The binder covered a stretch of β-strands and adjoining loops on a YokE-like PH domain-containing protein from Macrococcus. Exposed methionine, isoleucine, leucine and tyrosine side chains lay there among charged groups. All structures and outcomes here were computed, and no affinity measurement supports them.

Target sequence: MSVETSTSLRPDEQIIFKTEGAMQYGDDLYTSYPGFITLTNQRIFWSAVGLLKGKEVENSFELNDIKTVKFGSMIINHRLVIYLKNGDSHLINQIDKKAGREFVNKVNQLLL

Starting design, a 78-residue minibinder: QDYDKYFEGLSLEDLQSIQKAIDKFMADYIKKPLTKEEADKLEKDLVKFIRKEFKDDPELAEKVIKSVRAFIYAMFLN

This is the structural model for those sequences.
């Protein structure tokens, strides 16, 4: 059985690490959508849980555009932040602590 | 790991409430890299907010402050 995602991989693209995470949209605490954050050999992308029909994956970040990725734990919300070279940032909330630290470690290996 | 240790004895609902209050304060700050000076100001302002918010339970306030300082270091100063 094959697993289909809402974001198709490119011909030479391979998944390195994938974990659950909620993409934050907007400035308030309530605009965070559950999904998966995926690291490949080419990019980081976020995809929706259950293939949100009519909503495409909008958050794909080429490795070359990424300045750094940080993981921080606070109280019970553990989050990943993708800082882009252009000054923009993107938050992924509700990430498991172990998975979040591994995600950052693997990204850092690719950005070296 | 140290967060769980500091917060033993609180319900999940209590922890979520504390997290929500801090997140509301921090929402705009964690969307961009901060300079050391900006991170220091954030830390000072958050410490003041937490002590005021939890003035009736100073022991809890200090536990929350420790978690927040560790977070600020990890996100902005590491």
């Amino acid at each position: 059985m094959s697993v289909e995602t809402s974001t198709s991989l490119r011909p030479d693209e391979q998944i390195i690490f994938k974990t659950e995470g909620a993409m934050q949209y907007g400035d308030d605490l309530y605009t965070s959508y559950p999904g998966f954050i995926t690291l490949t050999n080419q990019r980081i992308f976020w995809s929706a849980v259950g293939l949100l029909k009519g909503k495409e994956v909008e958050n794909s970040f080429e490795l070359n555009d990424i300045k750094t990725v940080k993981f921080g734990s606070m109280i019970i919300n553990h989050r990943l932040v993708i800082y882009l070279k252009n000054g923009d940032s993107h938050l992924i909330n509700q990430i498991d602590k172990k998975a979040g630290r591994e995600f950052v470690n693997k990204v850092n290996q690719l950005l070296l | 790991q140290d967060y769980d240790k500091y917060f033993e004895g609180l319900s999940l609902e209590d922890l979520q409430s504390i997290q929500k209050a801090i997140d509301k304060f921090m929402a705009d700050y964690i969307k961009k890299p901060l300079t050391k000076e900006e991170a220091d100001k954030l830390e000072k302002d958050l410490v003041k907010f937490i002590r005021k918010e939890f003035k009736d339970d100073p022991e809890l306030a200090e536990k929350v402050i420790k978690s927040v300082r560790a977070f600020i270091y990890a996100m902005f100063l590491n």

The binder's first helix ran past target Ile76, Met74, Arg79 and Leu29, while its third lay along the strand from target Lys70 to Met74. Each round mutated the best design so far, called the working design. Residues belong to the binder unless assigned to the target.

Round 1 flagged Phe7Leu + Ala21Leu + Ala27Tyr + Pro33Glu as probably tighter than the starting design. Tyr27, in the first helix, reached target Asp27, Asp28 and Leu29 where alanine had made no lasting contact, hydrogen bonding to the backbone of both aspartates. Glu33, in the following loop, still rested against target Tyr83 and added a salt bridge to target Lys67. Leu7 kept the contact with target Ile75, and Leu21 stayed clear. The new contacts plausibly helped, though neither site was tested alone. All four mutations entered the working design.

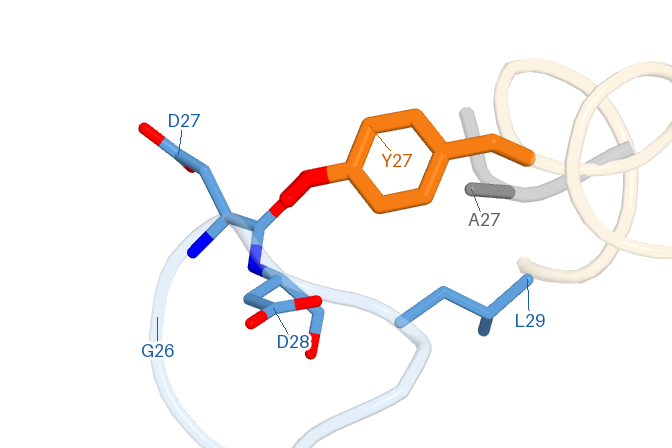
Ala27Tyr beside target Asp27, Asp28 and Leu29, with the old side chain gray, the new one orange and target residues blue. In every panel, a dashed line is a polar contact in that particular model; the description keeps to bonds found in a majority of the models.

Once Asp4Ser + Glu33Met + Val68Ile + Met75Ser was introduced in round 2, the predicted interaction was severely undermined. The variant could not be placed reliably. It had given up the charges that paired Asp4 with target Lys97 and Glu33 with target Lys67, and serine was probably too short to replace Met75 against target Lys70, Gly72 and Val81. Blame could not be apportioned.

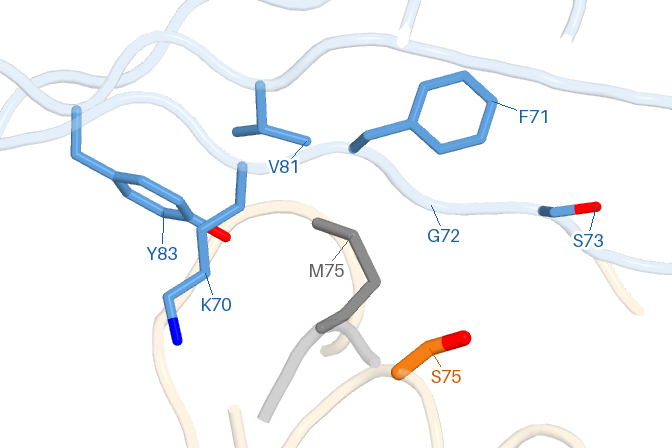
Met75Ser with target Lys70, Phe71, Gly72 and Val81.

Predicted binding after Asp23Phe, in round 3, was sharply reduced. Asp23, in the first helix, had formed a salt bridge with target Arg79 beside target Leu29 and Tyr30. Phenylalanine offered bulk without charge, and no dependable pose emerged. This single mutation suggested that the site needed a small acid despite its hydrophobic neighbors.

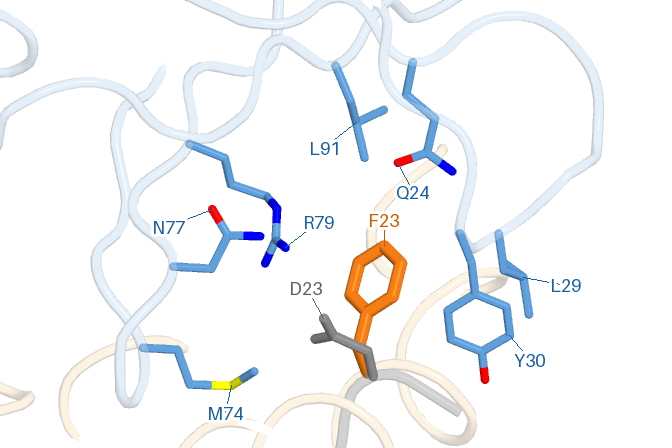
Asp23Phe with target Leu29, Tyr30 and Arg79.

Round 4 marked Leu15Lys + Gln16Ile + Gln19Glu + Lys24Asp as probably far looser than the working design. These first-helix positions stayed in contact, and Asp24 gained a hydrogen bond to target Tyr30, but Ser67 lost its bond to the backbone of target Ile75. Lys15 and Glu19 now held charges against target Ile75 and Ile76, where shedding water may have been costly.

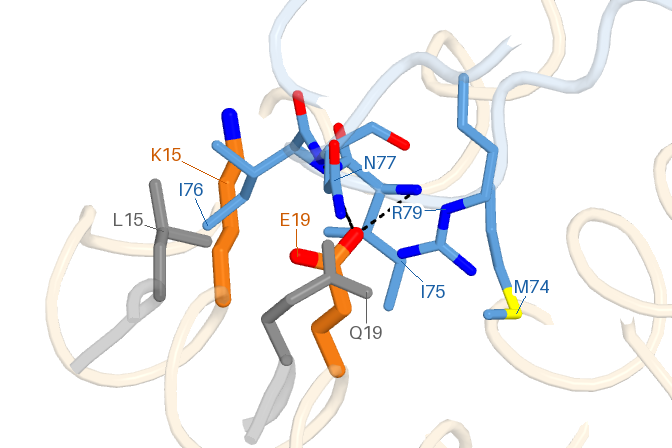
Gln19Glu and Leu15Lys with target Ile75, Ile76 and Asn77.

With Tyr3Leu + Leu12Ala + Leu15Lys + Asp23Leu in round 5, the modelled interaction was greatly weakened. No trustworthy pose remained. Leucine could not sustain the salt bridge to target Arg79, and the other three mutations altered the nonpolar cover around target Ile76. Either disturbance might have sufficed.

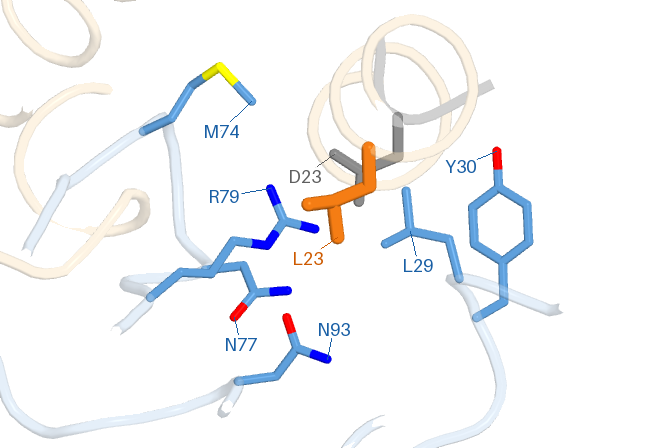
Asp23Leu, laid onto the earlier design's pose, with target Leu29, Tyr30 and Arg79.

Binding after Glu33Lys, in round 6, was computed to fall steeply. The charge reversal replaced the partner of target Lys67 with another lysine, and the binder's placement became uncertain. Since the starting design had docked with proline here, repulsion probably added to the cost of losing the salt bridge.

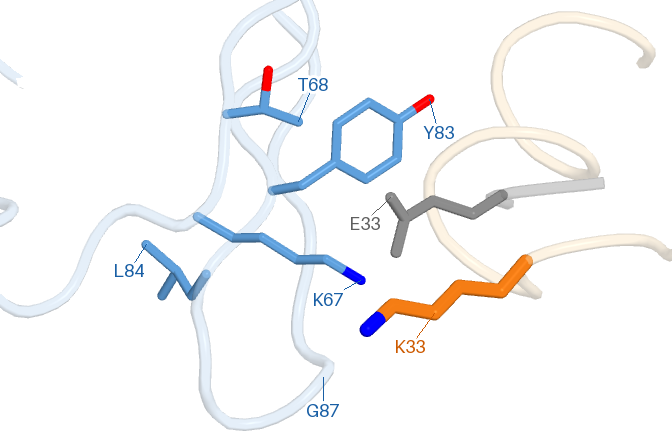
Glu33Lys, laid onto the earlier design's pose, with target Lys67 and Tyr83.

Round 7 flagged Lys20Glu + Ile22Gln + Ser67Thr + Phe71Tyr as probably much looser. Without a reliable pose, only the old contacts offered clues. Ile22 and Phe71 had flanked target Met74 from the first and third helices, Lys20 had touched target Tyr30, and Ser67 had bonded to the backbone of target Ile75. Polar glutamine beside the methionine was one plausible liability.

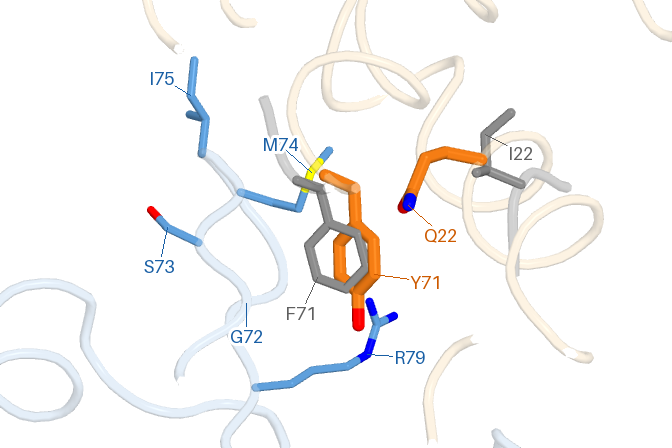
Phe71Tyr and Ile22Gln with target Gly72, Ser73 and Met74.

Once Tyr27Asp + Glu33Ile + Phe71Leu + Met75Gln was made in round 8, the expected interaction was badly undermined. The complex had no well-defined arrangement. The mutations removed the ring near target Leu29, the acid facing target Lys67 and the ring over target Gly72 to Met74, and put an amide against target Val81. Their separate costs were unknown.

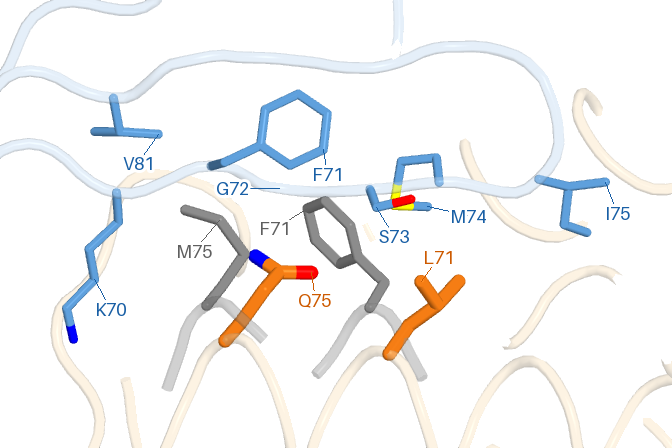
Met75Gln and Phe71Leu with target Lys70, Gly72, Met74 and Val81.

Predicted binding after Lys20Arg, in round 9, was essentially unchanged. Lysine had leaned on target Tyr30 and hydrogen bonded to it through a backbone group, whereas arginine only grazed it. That contact apparently contributed little, and Lys20 stayed.

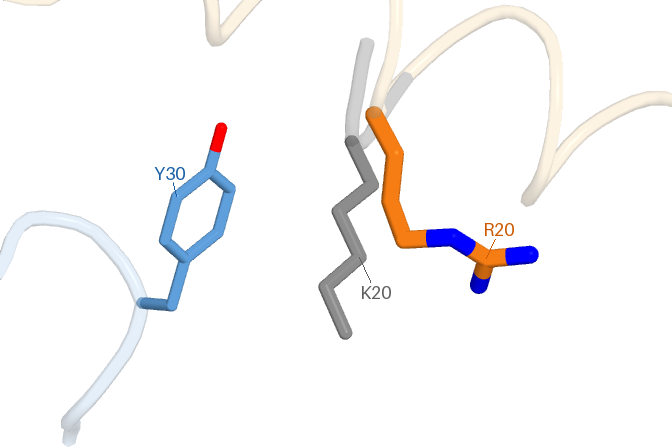
Lys20Arg with target Tyr30.

Round 10 rated Tyr3Asp + Asp23Trp + Ile30Gln + Glu33Asp as probably far looser. Asp3 traded contact with target Ile76 for a salt bridge to target Arg101, and Gln30 left target Leu29 and Arg79 to bond with target Gln24. Asp33 still paired with target Lys67. Trp23 lay against target Leu29, Met74 and Arg79 but could form no salt bridge. The new contacts apparently failed to repay those lost.

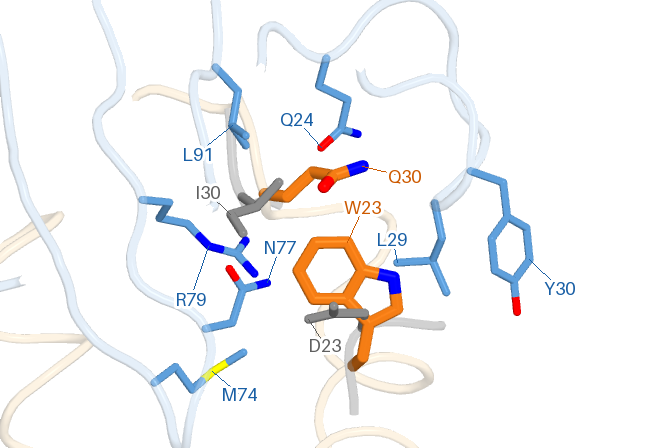
Asp23Trp and Ile30Gln with target Gln24, Leu29, Met74 and Arg79.

With Ile18Met + Ile30Tyr + Lys32Val + Phe71Ile in round 11, the computed interaction deteriorated greatly. No convincing pose was found. Tyrosine may have crowded the space Ile30 occupied between target Leu29 and Arg79, while branched isoleucine could hardly reproduce the flat face of Phe71. Neither idea was tested separately.

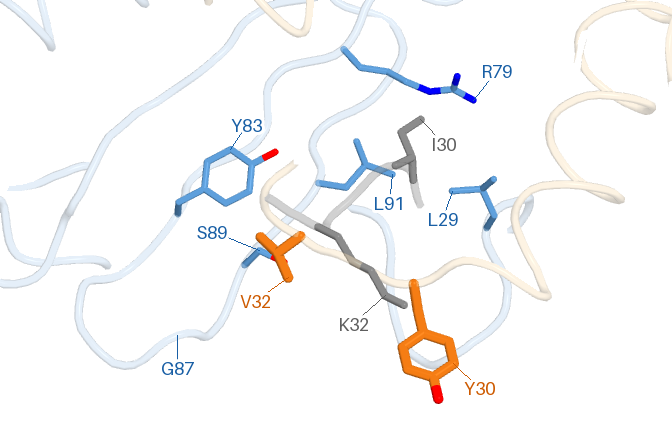
Ile30Tyr and Lys32Val, laid onto the earlier design's pose, with target Leu29, Arg79 and Tyr83.

Binding after Phe71Trp, in round 12, was predicted to hold steady. The indole covered target Gly72, Ser73 and Met74 just as the phenyl ring had. Glycine leaves a strand's backbone exposed, which may explain why either flat ring fitted. Phe71 was retained.

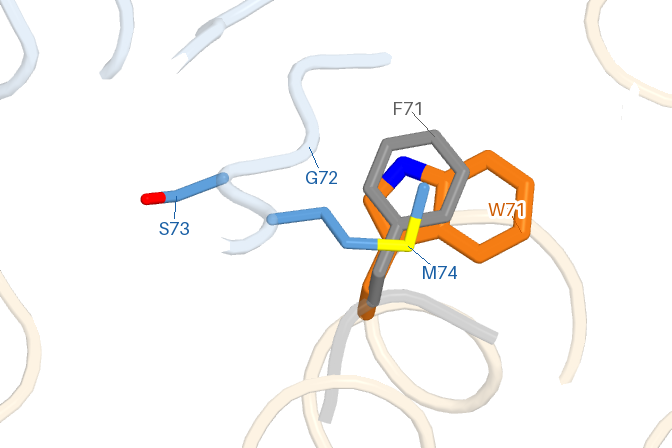
Phe71Trp with target Gly72, Ser73 and Met74.

Round 13 flagged Tyr27Glu as probably tighter than the working design. Glutamate kept the contact with target Leu29 but surrendered the hydrogen bonds to the backbone of target Asp27 and Asp28, so those bonds were evidently dispensable. Elsewhere, Asp4 and Ile22 settled against target Ile75, and Asp23 bonded to target Tyr30. A small reseating may have helped, but the local contacts did not explain why an acid was favored near two aspartates. Glu27 was carried forward.

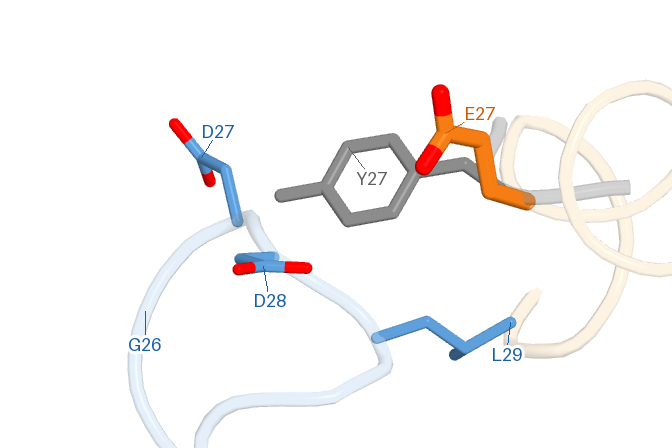
Tyr27Glu with target Asp27, Asp28 and Leu29.

Once Asp2Trp + Asp4Val + Gln19Glu + Asp23Glu was made in round 14, the predicted interaction was strongly undermined. In the N-terminal loop, Val4 lost the aspartate's links to target Ser73, Ile75 and Lys97, and Trp2 found no stable partner. Glu23 still paired with target Arg79, so that charge pair alone was insufficient. As in round 4, Glu19 kept its backbone bonds while the bond from Ser67 to target Ile75 vanished, casting suspicion on an acid at position 19.

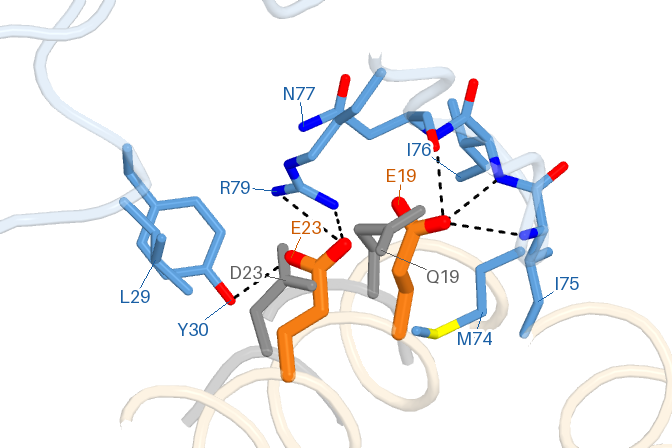
Gln19Glu and Asp23Glu with target Ile75, Ile76, Asn77 and Arg79.

Modelled binding after Asp4Thr + Leu7Tyr + Leu15Phe + Ser67Met, in round 15, was much reduced. All four original residues had touched target Ile75, and the variant lacked a credible pose. Three larger side chains may have overfilled that space, and methionine had no hydroxyl to bond with the target's backbone.

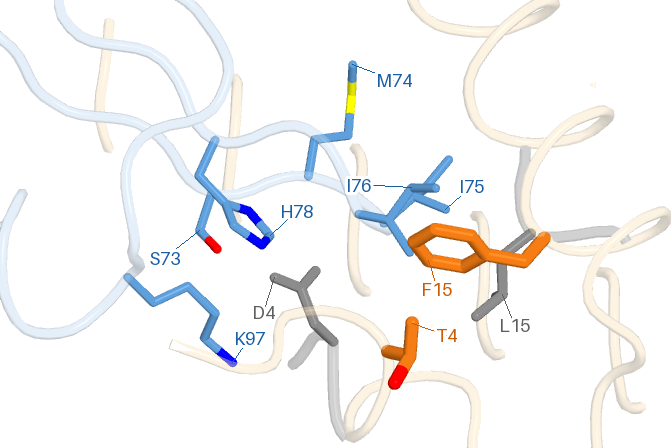
Asp4Thr and Leu15Phe, laid onto the earlier design's pose, with target Ile75, Ile76 and Lys97.

Round 16 marked Tyr6Arg + Leu12Lys + Lys24Asp + Phe71Tyr as probably tighter. Asp24 hydrogen bonded to target Tyr30, where lysine had held no lasting contact, and Tyr71 preserved the aromatic cover on target Gly72 to Met74. Arg6 stayed clear and Lys12 merely brushed target Ile76. Ile30 gained contact with target Leu29 and Leu91, while Asp4 lost its salt bridge to target Lys97. Asp24 was a plausible contributor, though unproven. All four were adopted, including two mutations that had accompanied large predicted losses in rounds 4 and 7.

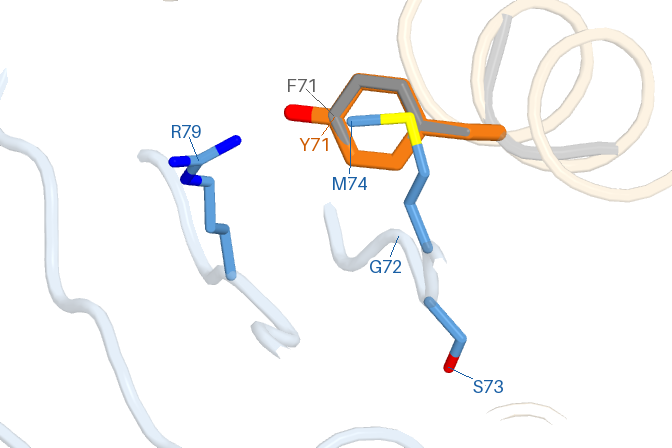
Phe71Tyr with target Gly72, Ser73 and Met74.

With Leu7Phe + Asp24Lys + Glu27Ile + Val64Ile in round 17, the expected interaction was weakened. Phe7, Ile27 and Ile64 touched the same target residues as their predecessors, but Lys24 lost the hydrogen bonds to target Tyr30. This fitted a useful role for Asp24, although the acid at position 27 had gone too.

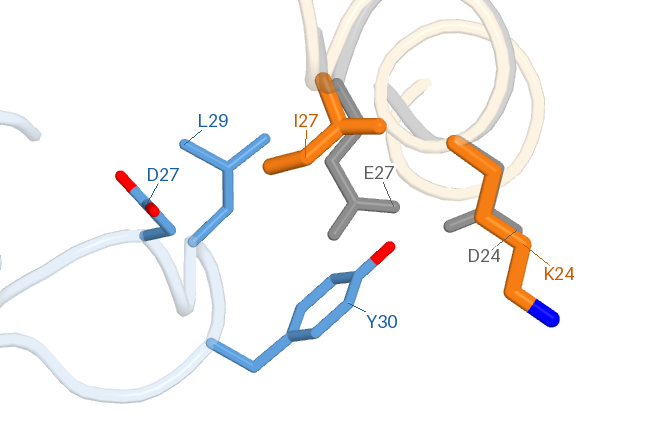
Glu27Ile and Asp24Lys with target Asp27, Leu29 and Tyr30.

Predicted binding after Gln1His + Glu27Phe + Lys48Ala + Arg69Lys, in round 18, was reduced. Only position 27 engaged the target, with phenylalanine adding target Tyr30 to the existing contact with target Leu29. Extra nonpolar contact thus brought no net benefit, though the other mutations might have acted through the binder's own fold.

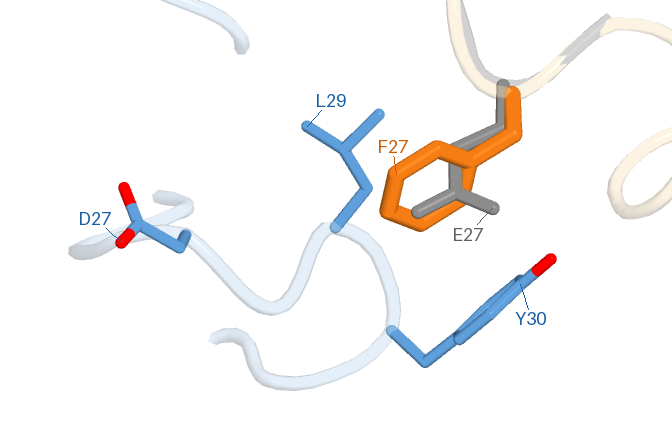
Glu27Phe with target Leu29 and Tyr30.

Round 19 flagged Val68Ser as probably looser than the working design. Valine, in the third helix, had pressed against target Met74, whereas the smaller, polar serine lost touch with it. Asp2 also lost hydrogen bonds to target His78 and Lys97. The result suggested that the methionine needed a nonpolar neighbor here, and Val68 stayed.

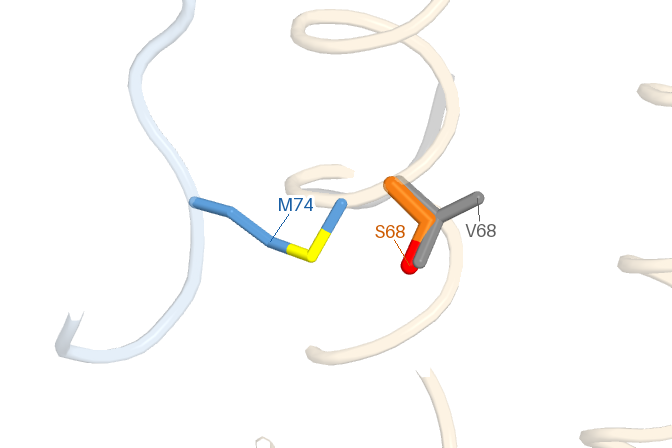
Val68Ser with target Met74.

The best design was the one from round 16. It carried Tyr6Arg + Phe7Leu + Leu12Lys + Ala21Leu + Lys24Asp + Ala27Glu + Pro33Glu + Phe71Tyr, had a confidently modelled interface and was predicted to bind far better than the starting design.

Final sequence: QDYDKRLEGLSKEDLQSIQKLIDDFMEDYIKKELTKEEADKLEKDLVKFIRKEFKDDPELAEKVIKSVRAYIYAMFLN

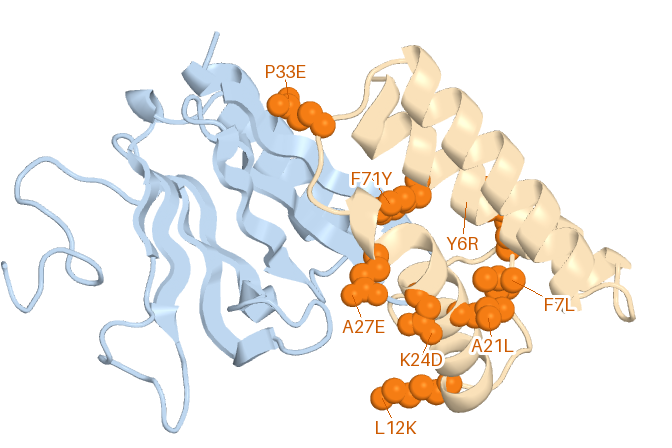
The whole final complex, with the target pale blue, the binder pale orange and side chains that differ from the start as orange spheres.

The predictions favored a close nonpolar fit around target Met74, Ile75 and Ile76, supplied by Leu7, Leu15, Ile22 and Val68, with Gln19 and Ser67 bonding to the target's backbone. Along the adjoining strand they accepted phenylalanine, tyrosine or tryptophan at position 71, beside Met75. They also favored Asp23 opposite target Arg79, Glu33 opposite target Lys67, Glu27 over tyrosine near target Leu29 and, less certainly, Asp24 beside target Tyr30 and Ile30 against target Leu91.

Single mutations argued most directly against a bulky uncharged residue at position 23, a positive charge at 33 and a small polar residue at 68. Combined mutations also cautioned against charges at 15 and 19, polar replacements at 22 and 75, and crowding around target Ile75.